A nanobody against an SseB-like protein from Lentzea

The starting design is a nanobody of 116 residues that rests against its target with all three CDR loops and part of its framework. The target is a type III secretion system SseB-like protein from Lentzea, or possibly one domain of it. Every structure and binding outcome described here is a computed prediction, and none has been measured in an assay.

Target sequence: MHDENEAVAHARRYREGGGNPEAFLRAFRESTVYLQRIDPLSLPVVSIEGLNWLAAFSSPERLQEHLAARGESTEAHYLAVTGERLLDHYLPALPRNTGVVFDNGAEHMMSLPPVRGIVADELAVDA

Starting nanobody sequence: EVQLVESGGGLVQAGGSLRLFCAASGFSVSTNNMAWLRQAPGKRREWVALISFAGNAAYADSVKDRFTISRDNAKNTVSLQMNSLKPEDTAIYFCARLGFGDNTLWGQGTQVTVSS

A model of the two together, with the target as the first chain:
Amino acid sequence: MHDENEAVAHARRYREGGGNPEAFLRAFRESTVYLQRIDPLSLPVVSIEGLNWLAAFSSPERLQEHLAARGESTEAHYLAVTGERLLDHYLPALPRNTGVVFDNGAEHMMSLPPVRGIVADELAVDA
Amino acid sequence: EVQLVESGGGLVQAGGSLRLFCAASGFSVSTNNMAWLRQAPGKRREWVALISFAGNAAYADSVKDRFTISRDNAKNTVSLQMNSLKPEDTAIYFCARLGFGDNTLWGQGTQVTVSS
């Protein structure tokens, strides 16, 4: 059993009704997250109803589980970055109105929509 | 069981107001990202308003300053106050709990018709 990162711990507490959204966001920004890498220049962004979503995972194992559940490749190539770099550095290079889904498929899944207070103000859907 | 049920739709004259409600069961609105979307005849469904798990609200340009999303954690509901309605606002309005792909939970929708 691997030690869970702080973002997972806070996500679980939050979904159980005892957590704090600010604490989760802080822990997410400080944690390492894993992104599926399609090629050196792009990340897989899914567009739904005028919003874009990028899946990020607390471990390579959770990324692999996500891909397997969707019937995709069992080989996962990934990029490891901090949540801070994802939100502040990678999101600006992606289509506007992109949010992040943390640990899709897990009970502690958290969606970070592209709104003020979660992403940089200039990246928010209504910026 | 997990579900969303919209209500409050109807016919209203241009310039009027209407309030939509979305009752959630099986999960808490306070720990989820909730949204209203709409689909006009012959058009793609589009997001209208959302409220994040942290309580931050955002609006599409077409409804900014006219619509207000809010949530009532005690009643486990999300509402959409729609003011200064225009014929262009005519659509089926859907409440949603935002998720990744197939994980978005949708209500059945409520019709809003704005007559001139």
């Amino acid at each position: 059993m691997h030690d869970e990162n702080e973002a997972v711990a806070h996500a679980r507490r939050y979904r159980e009704g005892g957590g704090n959204p600010e604490a989760f966001l802080r822990a997410f920004r400080e944690s390492t997250v894993y992104l599926q890498r399609i090629d050196p220049l792009s990340l897989p962004v899914v567009s739904i109803e005028g919003l874009n979503w990028l899946a990020a995972f607390s471990s390579p194992e959770r990324l692999q589980e996500h891909l397997a559940a969707r019937g995709e490749s069992t080989e996962a190539h990934y990029l490891a970055v901090t949540g801070e770099r994802l939100l502040d550095h990678y999101l600006p290079a992606l289509p506007r109105n992109t949010g992040v889904v943390f640990d899709n498929g897990a009970e502690h899944m958290m969606s970070l929509p592209p709104v003020r207070g979660i992403v940089a103000d200039e990246l928010a859907v209504d910026a | 069981e997990v579900q969303l049920v919209e209500s409050g739709g109807g016919l209203v004259q241009a310039g009027g107001s209407l309030r939509l409600f979305c009752a959630a069961s099986g999960f808490s609105v306070s720990t989820n990202n909730m949204a209203w979307l709409r689909q006009a005849p012959g058009k793609r469904r589009e997001w209208v308003a959302l409220i994040s798990f942290a309580g931050n609200a955002a609006y599409a340009d077409s409804v900014k300053d006219r619509f207000t999303i809010s949530r009532d954690n005690a009643k486990n509901t999300v509402s959409l106050q729609m003011n200064s309605l225009k014929p262009e606002d005519t659509a089926i309005y859907f409440c949603a709990r935002l998720g990744f792909g197939d994980n978005t939970l949708w209500g059945q929708g409520t019709q809003v018709t704005v007559s001139s």

Residues are numbered sequentially along each chain, not by an antibody scheme. In CDR1, binder S30 and T31 meet target Y14, and binder N33 hydrogen-bonds to the backbone of target S111. In CDR2, binder F53 sits among helix and neighboring residues, while binder L50, S52, N56 and A58 follow the target loop from P113 to R116. In CDR3, binder L98 and F100 lie against the strand carrying target W53. Framework residues L37, R45 and W106 surround target E49, with R45 forming a salt bridge. Each variant is made from the current lead, initially this design.

The first variant is N32R+F53A. Binder N32 only grazes target R15, whereas F53 makes a backbone hydrogen bond to target Y14 and nestles among Y14, P21, F24, L25, M110 and I118. In predicted binding, the advantage goes to the current lead by a wide margin. The variant has no reliable pose. Removing the ring probably empties a hydrophobic pocket, although the arginine may also contribute.

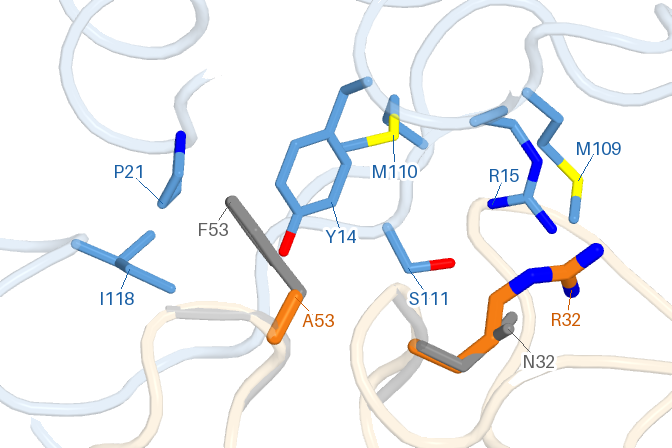
N32R+F53A is laid onto the earlier pose, with old side chains gray, new ones orange and target residues, including Y14, R15 and M110, blue. Dashes in these pictures mark polar contacts in a single prediction; the text goes by what most predictions agree on, which may be fewer bonds.

In A54K+A58L, two binder alanines grow: A54 touches target P21, and A58 touches target V115. Scoring the pair suggests much poorer binding. No dependable placement emerges, so crowding by either longer side chain, or the cost of shielding a lysine from water, remains conjecture.

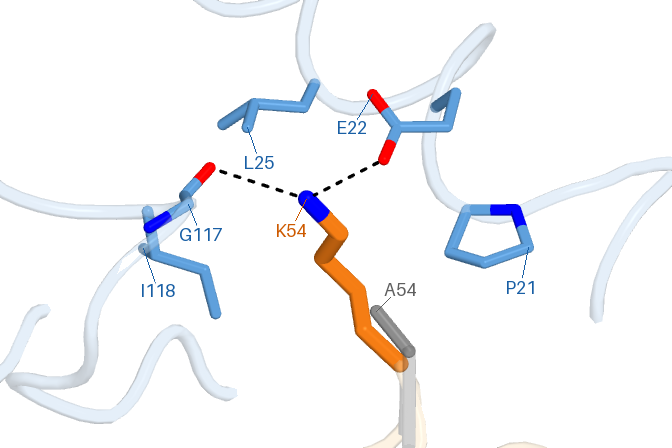
A54K is shown with target P21, E22, L25 and I118.

F53L+L98V alters the binder ring beside target Y14 and F24, together with the leucine resting on target W53. The predicted consequence is weakened binding. The complex cannot be modelled with confidence. Both replacements remain hydrophobic but are smaller, which suggests that volume or shape matters at one or both sites.

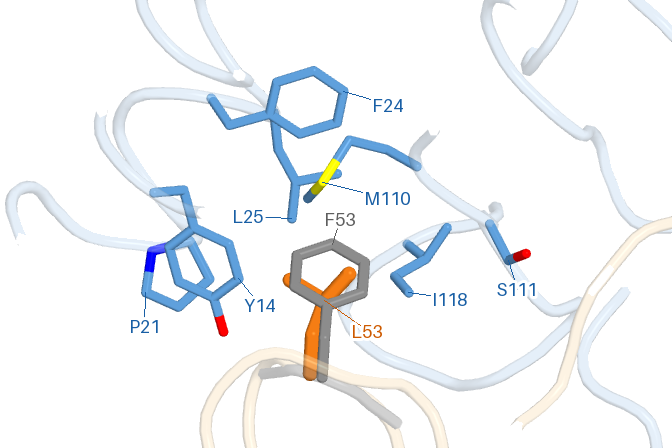
F53L is shown among target Y14, P21, F24, L25 and M110.

S52I+F100E replaces a binder serine lying against target P113 and a phenylalanine touching target V46, W53, A55, H66, V101 and N104. The computed verdict on binding is greatly worsened. The pose is uncertain, but a carboxylate would be expected to fare badly on this largely nonpolar patch. The bulk of the isoleucine could also play a part.

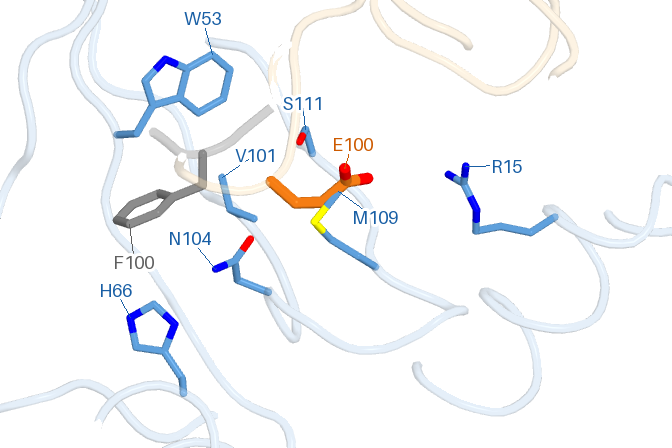
F100E is laid onto the earlier pose near target W53, H66, V101 and N104.

L50Q changes only the binder leucine that lies across target P113 and V115. Compared with the variant, the current lead holds a large advantage in predicted binding. No trustworthy pose is found. Glutamine is close to leucine in size, so the likely difficulty is its polar amide, to which proline and valine side chains offer no hydrogen bonds.

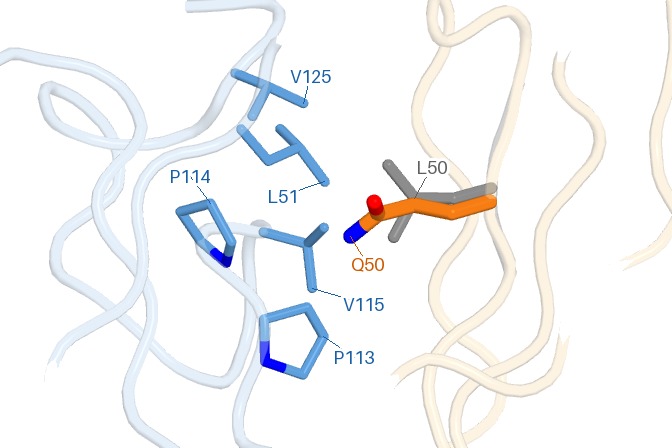
L50Q is shown with target L51, P113 and V115.

F100M exchanges the binder ring on the target patch around V46, W53 and V101 for a flexible thioether. Scoring suggests essentially unchanged binding, and the substitution is not kept. Methionine still reaches target V46, A55, V101 and N104 while losing W53 and H66. A sizeable nonpolar side chain apparently suffices here, even without aromaticity.

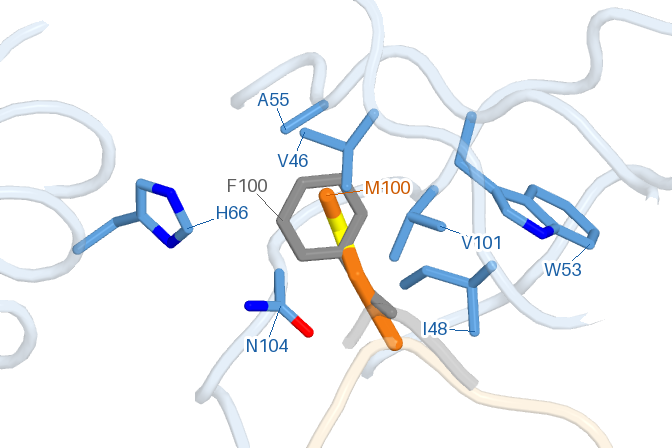
F100M is shown with target V46, W53, A55 and V101.

S30T adds a methyl group to a binder residue whose backbone hydrogen-bonds to target Y14. The expected consequence is preserved binding, so the current lead stays. Threonine makes the same bond, as is reasonable for an interaction that does not use the side chain.

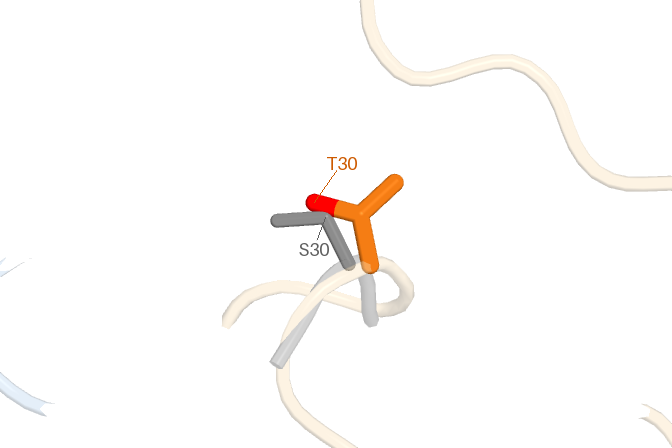
S30T is shown with no target residue near enough to be drawn.

F100W places a larger ring at the binder position facing target V46, W53 and V101. Modelled binding holds steady, and phenylalanine is retained. Tryptophan keeps all the earlier contacts and also reaches target L54. The patch seems to have room for extra bulk without rewarding it.

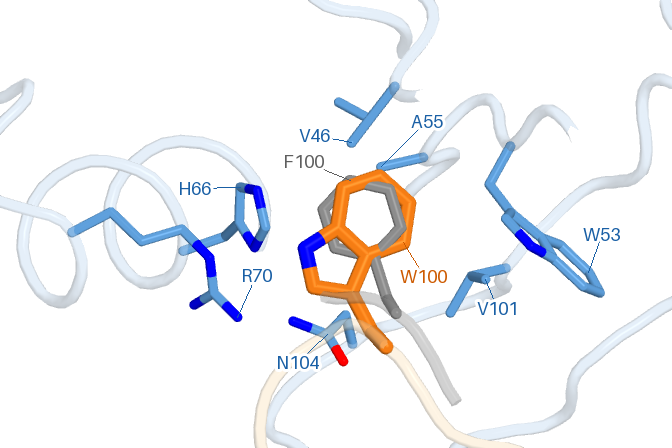
F100W is shown with target V46, W53, H66 and V101.

N56P+Y59F makes two changes in CDR2. Binder N56 leans on target R116 and hydrogen-bonds to its backbone, while Y59 scarcely reaches target D126. Against the current lead, predicted binding is a tie, and neither change is carried forward. Proline stays against R116 without the hydrogen bond, and F59 remains peripheral. That bond may be worth little, or the rigidity of proline may offset its loss.

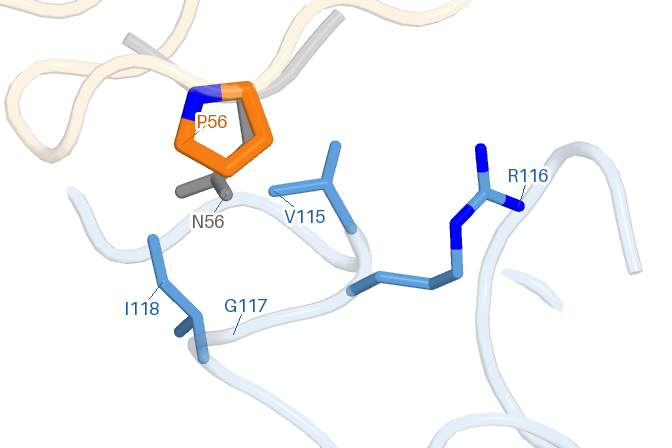
N56P is shown beside target V115, R116, G117 and I118.

A54I+G99L enlarges the binder alanine touching target P21 and a glycine that just brushes target I48. Scoring suggests better binding, and the variant becomes the current lead. I54 keeps target P21 and adds G117 and I118, whereas L99 only skims target R15, M109 and S111. Elsewhere, binder T31 gains a backbone hydrogen bond to target Y14, F100 trades target A55 for I48, S52 leaves target P113, and binder R97 approaches the like charge of target R15. The added packing of I54 is a plausible cause, but replacing glycine may also restrain CDR3, and the two effects cannot be separated.

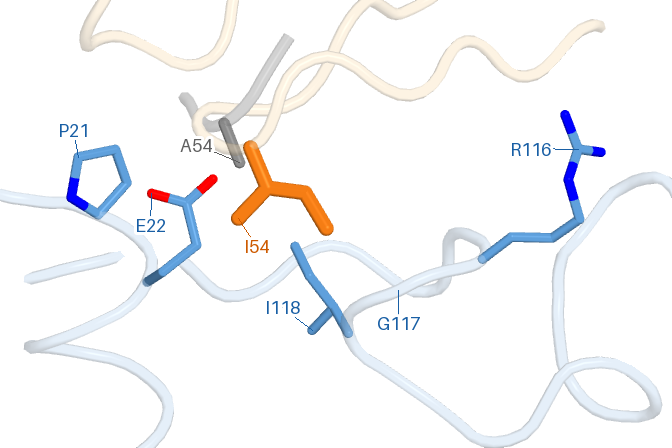
A54I is shown with target P21, G117 and I118.

N32Y replaces a binder asparagine that now makes only glancing contact with target Y14. The predicted consequence is much the same binding, and asparagine stays. The tyrosine lies against target R15, the backbone hydrogen bond of binder T31 moves from target Y14 to R15, and binder R97 is no longer close to that arginine. These rearrangements seem either minor or mutually cancelling.

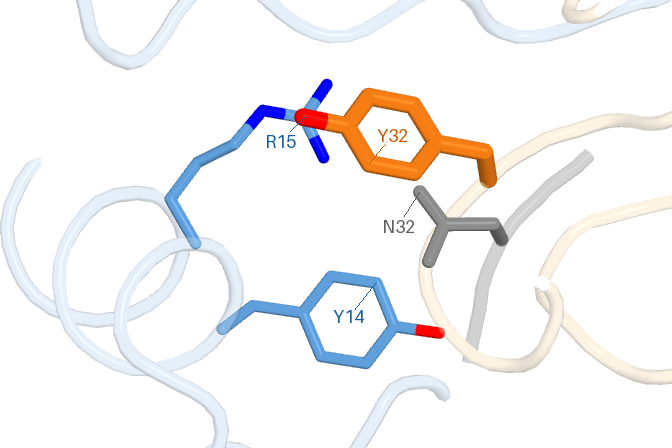
N32Y is shown beside target Y14 and R15.

N32S+L50F shortens the same peripheral asparagine and puts a ring in place of the binder leucine on target P113 and V115. The verdict on predicted binding is sharply worsened. There is no credible pose to inspect. Since position 32 accepts tyrosine, suspicion falls on a poor fit of phenylalanine at 50, although this variant does not isolate it.

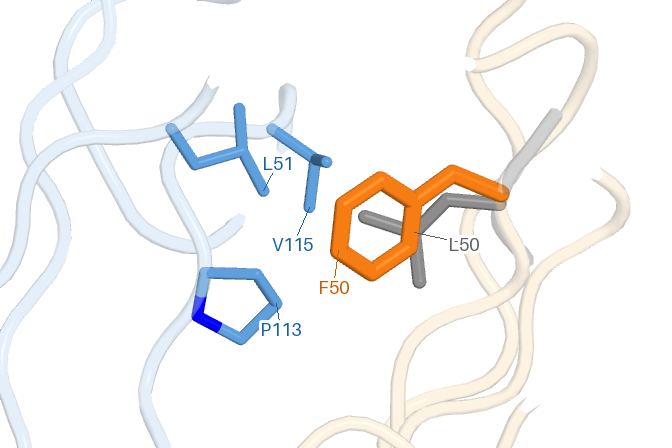
L50F is shown with target L51, P113 and V115.

N33R replaces the binder asparagine that hydrogen-bonds to the backbone of target S111 and touches P113. The computed binding comparison strongly favors the current lead. The variant cannot be placed with any certainty. A long, charged arginine probably cannot fit where a short amide reaches the target's main chain.

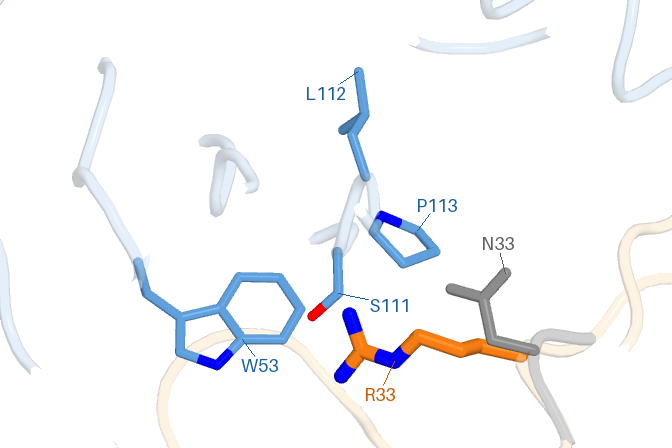
N33R is laid onto the earlier pose near target W53, S111, L112 and P113.

N56T+A57P changes adjacent binder residues, the first bonded to the backbone of target R116 and the second barely within reach of target D126. Scoring points to better binding, and both substitutions pass into the current lead. Threonine preserves the hydrogen bond and packing with R116, proline remains marginal, and binder T31 loses its backbone bond to target Y14. The contacts do not explain the gain. One possibility is that a branched residue and a proline stiffen CDR2 in a suitable shape.

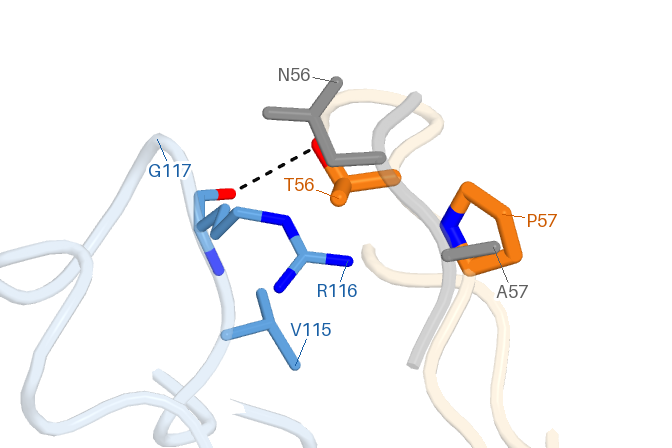
N56T+A57P is shown beside target V115, R116 and G117.

L98D puts a carboxylate in place of the binder leucine resting on target W53. The predicted consequence is strengthened binding, and this variant becomes the current lead. D98 hydrogen-bonds to target S111, while binder L99 takes over the contact with W53. A backbone bond to S111 passes from binder L99 to F100, which loses target N104, and binder T56 gains target V115. CDR3 appears to resettle, acquiring a polar anchor while keeping the tryptophan covered.

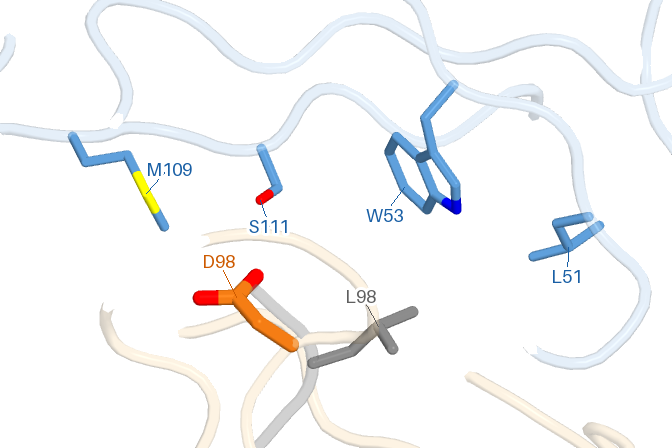
L98D is shown with target L51, W53, M109 and S111.

L50Q is now made in this lead, where the binder leucine still spans target P113 and V115. The modelled verdict on binding is worsened. Glutamine keeps V115 but loses P113. Binder W47 also leaves target G50, L99 leaves target W53, and F100 shifts from target V46 toward target L51, N52 and G99. The polar side chain seems to loosen the local fit, with effects that spread across the interface.

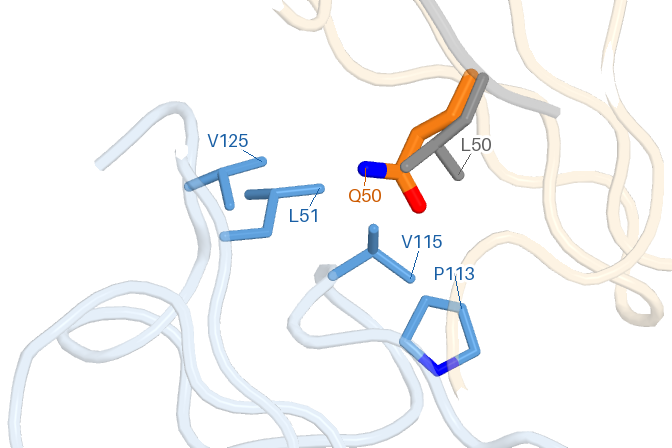
L50Q is shown with target L51, P113, V115 and V125.

F53H+F100L replaces two binder rings. F53 fills the pocket between target Y14 and I118, and F100 touches target V46, I48, W53 and V101 while its backbone bonds to S111. The advantage in predicted binding lies heavily with the current lead. Histidine retains only target P21, while leucine contacts target W53, V101, M109 and S111. Binder D102 loses target N104 and G105, and gains elsewhere, including a salt bridge from binder D98 to target R15, do not compensate. Because position 100 earlier tolerated methionine, the more polar histidine is the likelier cause, though both may contribute.

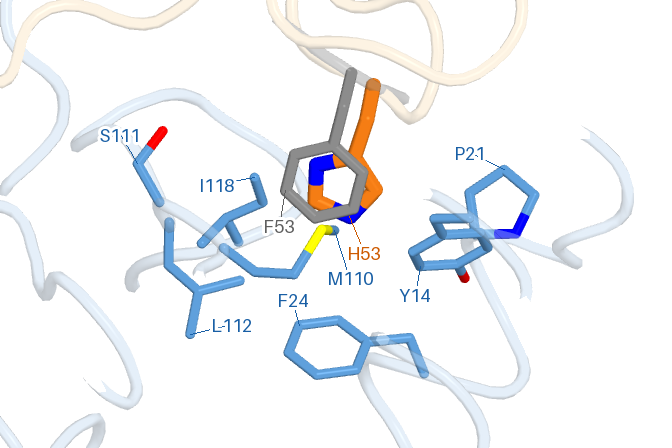
F53H is shown among target Y14, P21, F24, M110 and I118.

L50R introduces a positive charge where the binder leucine meets target P113 and V115. Scoring suggests far poorer binding. No pose is convincing, but the result fits the other substitutions here: the site appears to suit a compact nonpolar side chain.

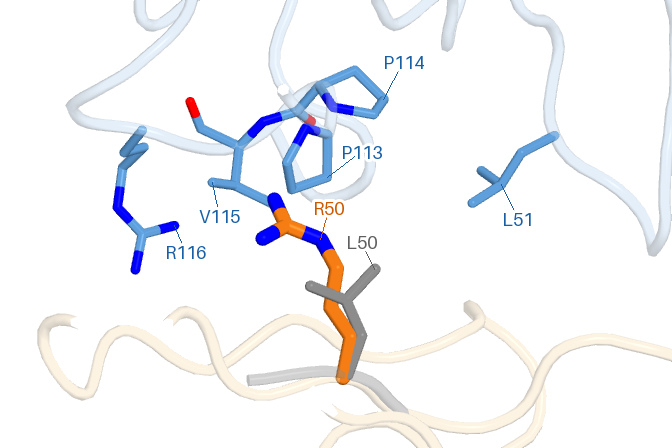
L50R is laid onto the earlier pose near target P113, V115 and R116.

The best design overall carries A54I+N56T+A57P+L98D+G99L. It is predicted to bind far better than the starting design, and its interface is modelled with confidence.

Final nanobody sequence: EVQLVESGGGLVQAGGSLRLFCAASGFSVSTNNMAWLRQAPGKRREWVALISFIGTPAYADSVKDRFTISRDNAKNTVSLQMNSLKPEDTAIYFCARDLFGDNTLWGQGTQVTVSS

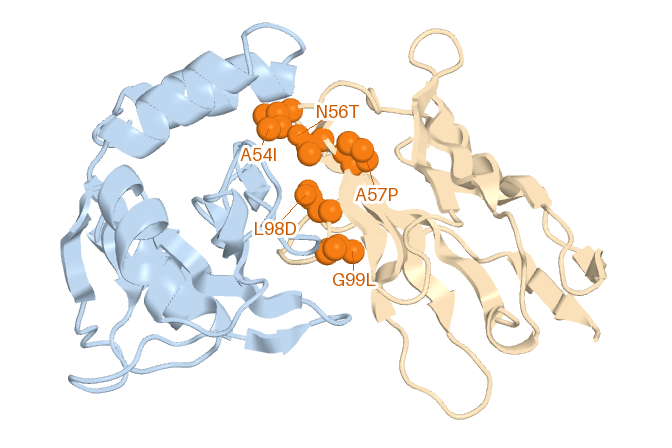
The whole final complex is shown with the target pale blue, the binder pale orange and the side chains that differ from the start as orange spheres.

For this target, the predictions favor a binder with three well-fitted hydrophobic contacts: phenylalanine at 53 in the pocket around target Y14, F24 and M110, leucine at 50 across target P113 and V115, and a large nonpolar residue at 100 near target V46 and V101. The last appears accommodating, since methionine and tryptophan both match phenylalanine in the starting design. Short polar side chains, binder N33 and D98, are favored for hydrogen bonding to target S111. The binder pairs I54 with L99, and T56 with P57, are each supported only as pairs. The framework contacts around target E49 persist but are untested, while binder positions 30 and 32 show some freedom.

The predictions argue against glutamine or arginine at binder position 50 and arginine at 33. Less directly, because the evidence comes from combined substitutions, they discourage a ring at 50, a smaller or more polar residue at 53, a negative charge at 100, and lysine at 54 together with leucine at 58.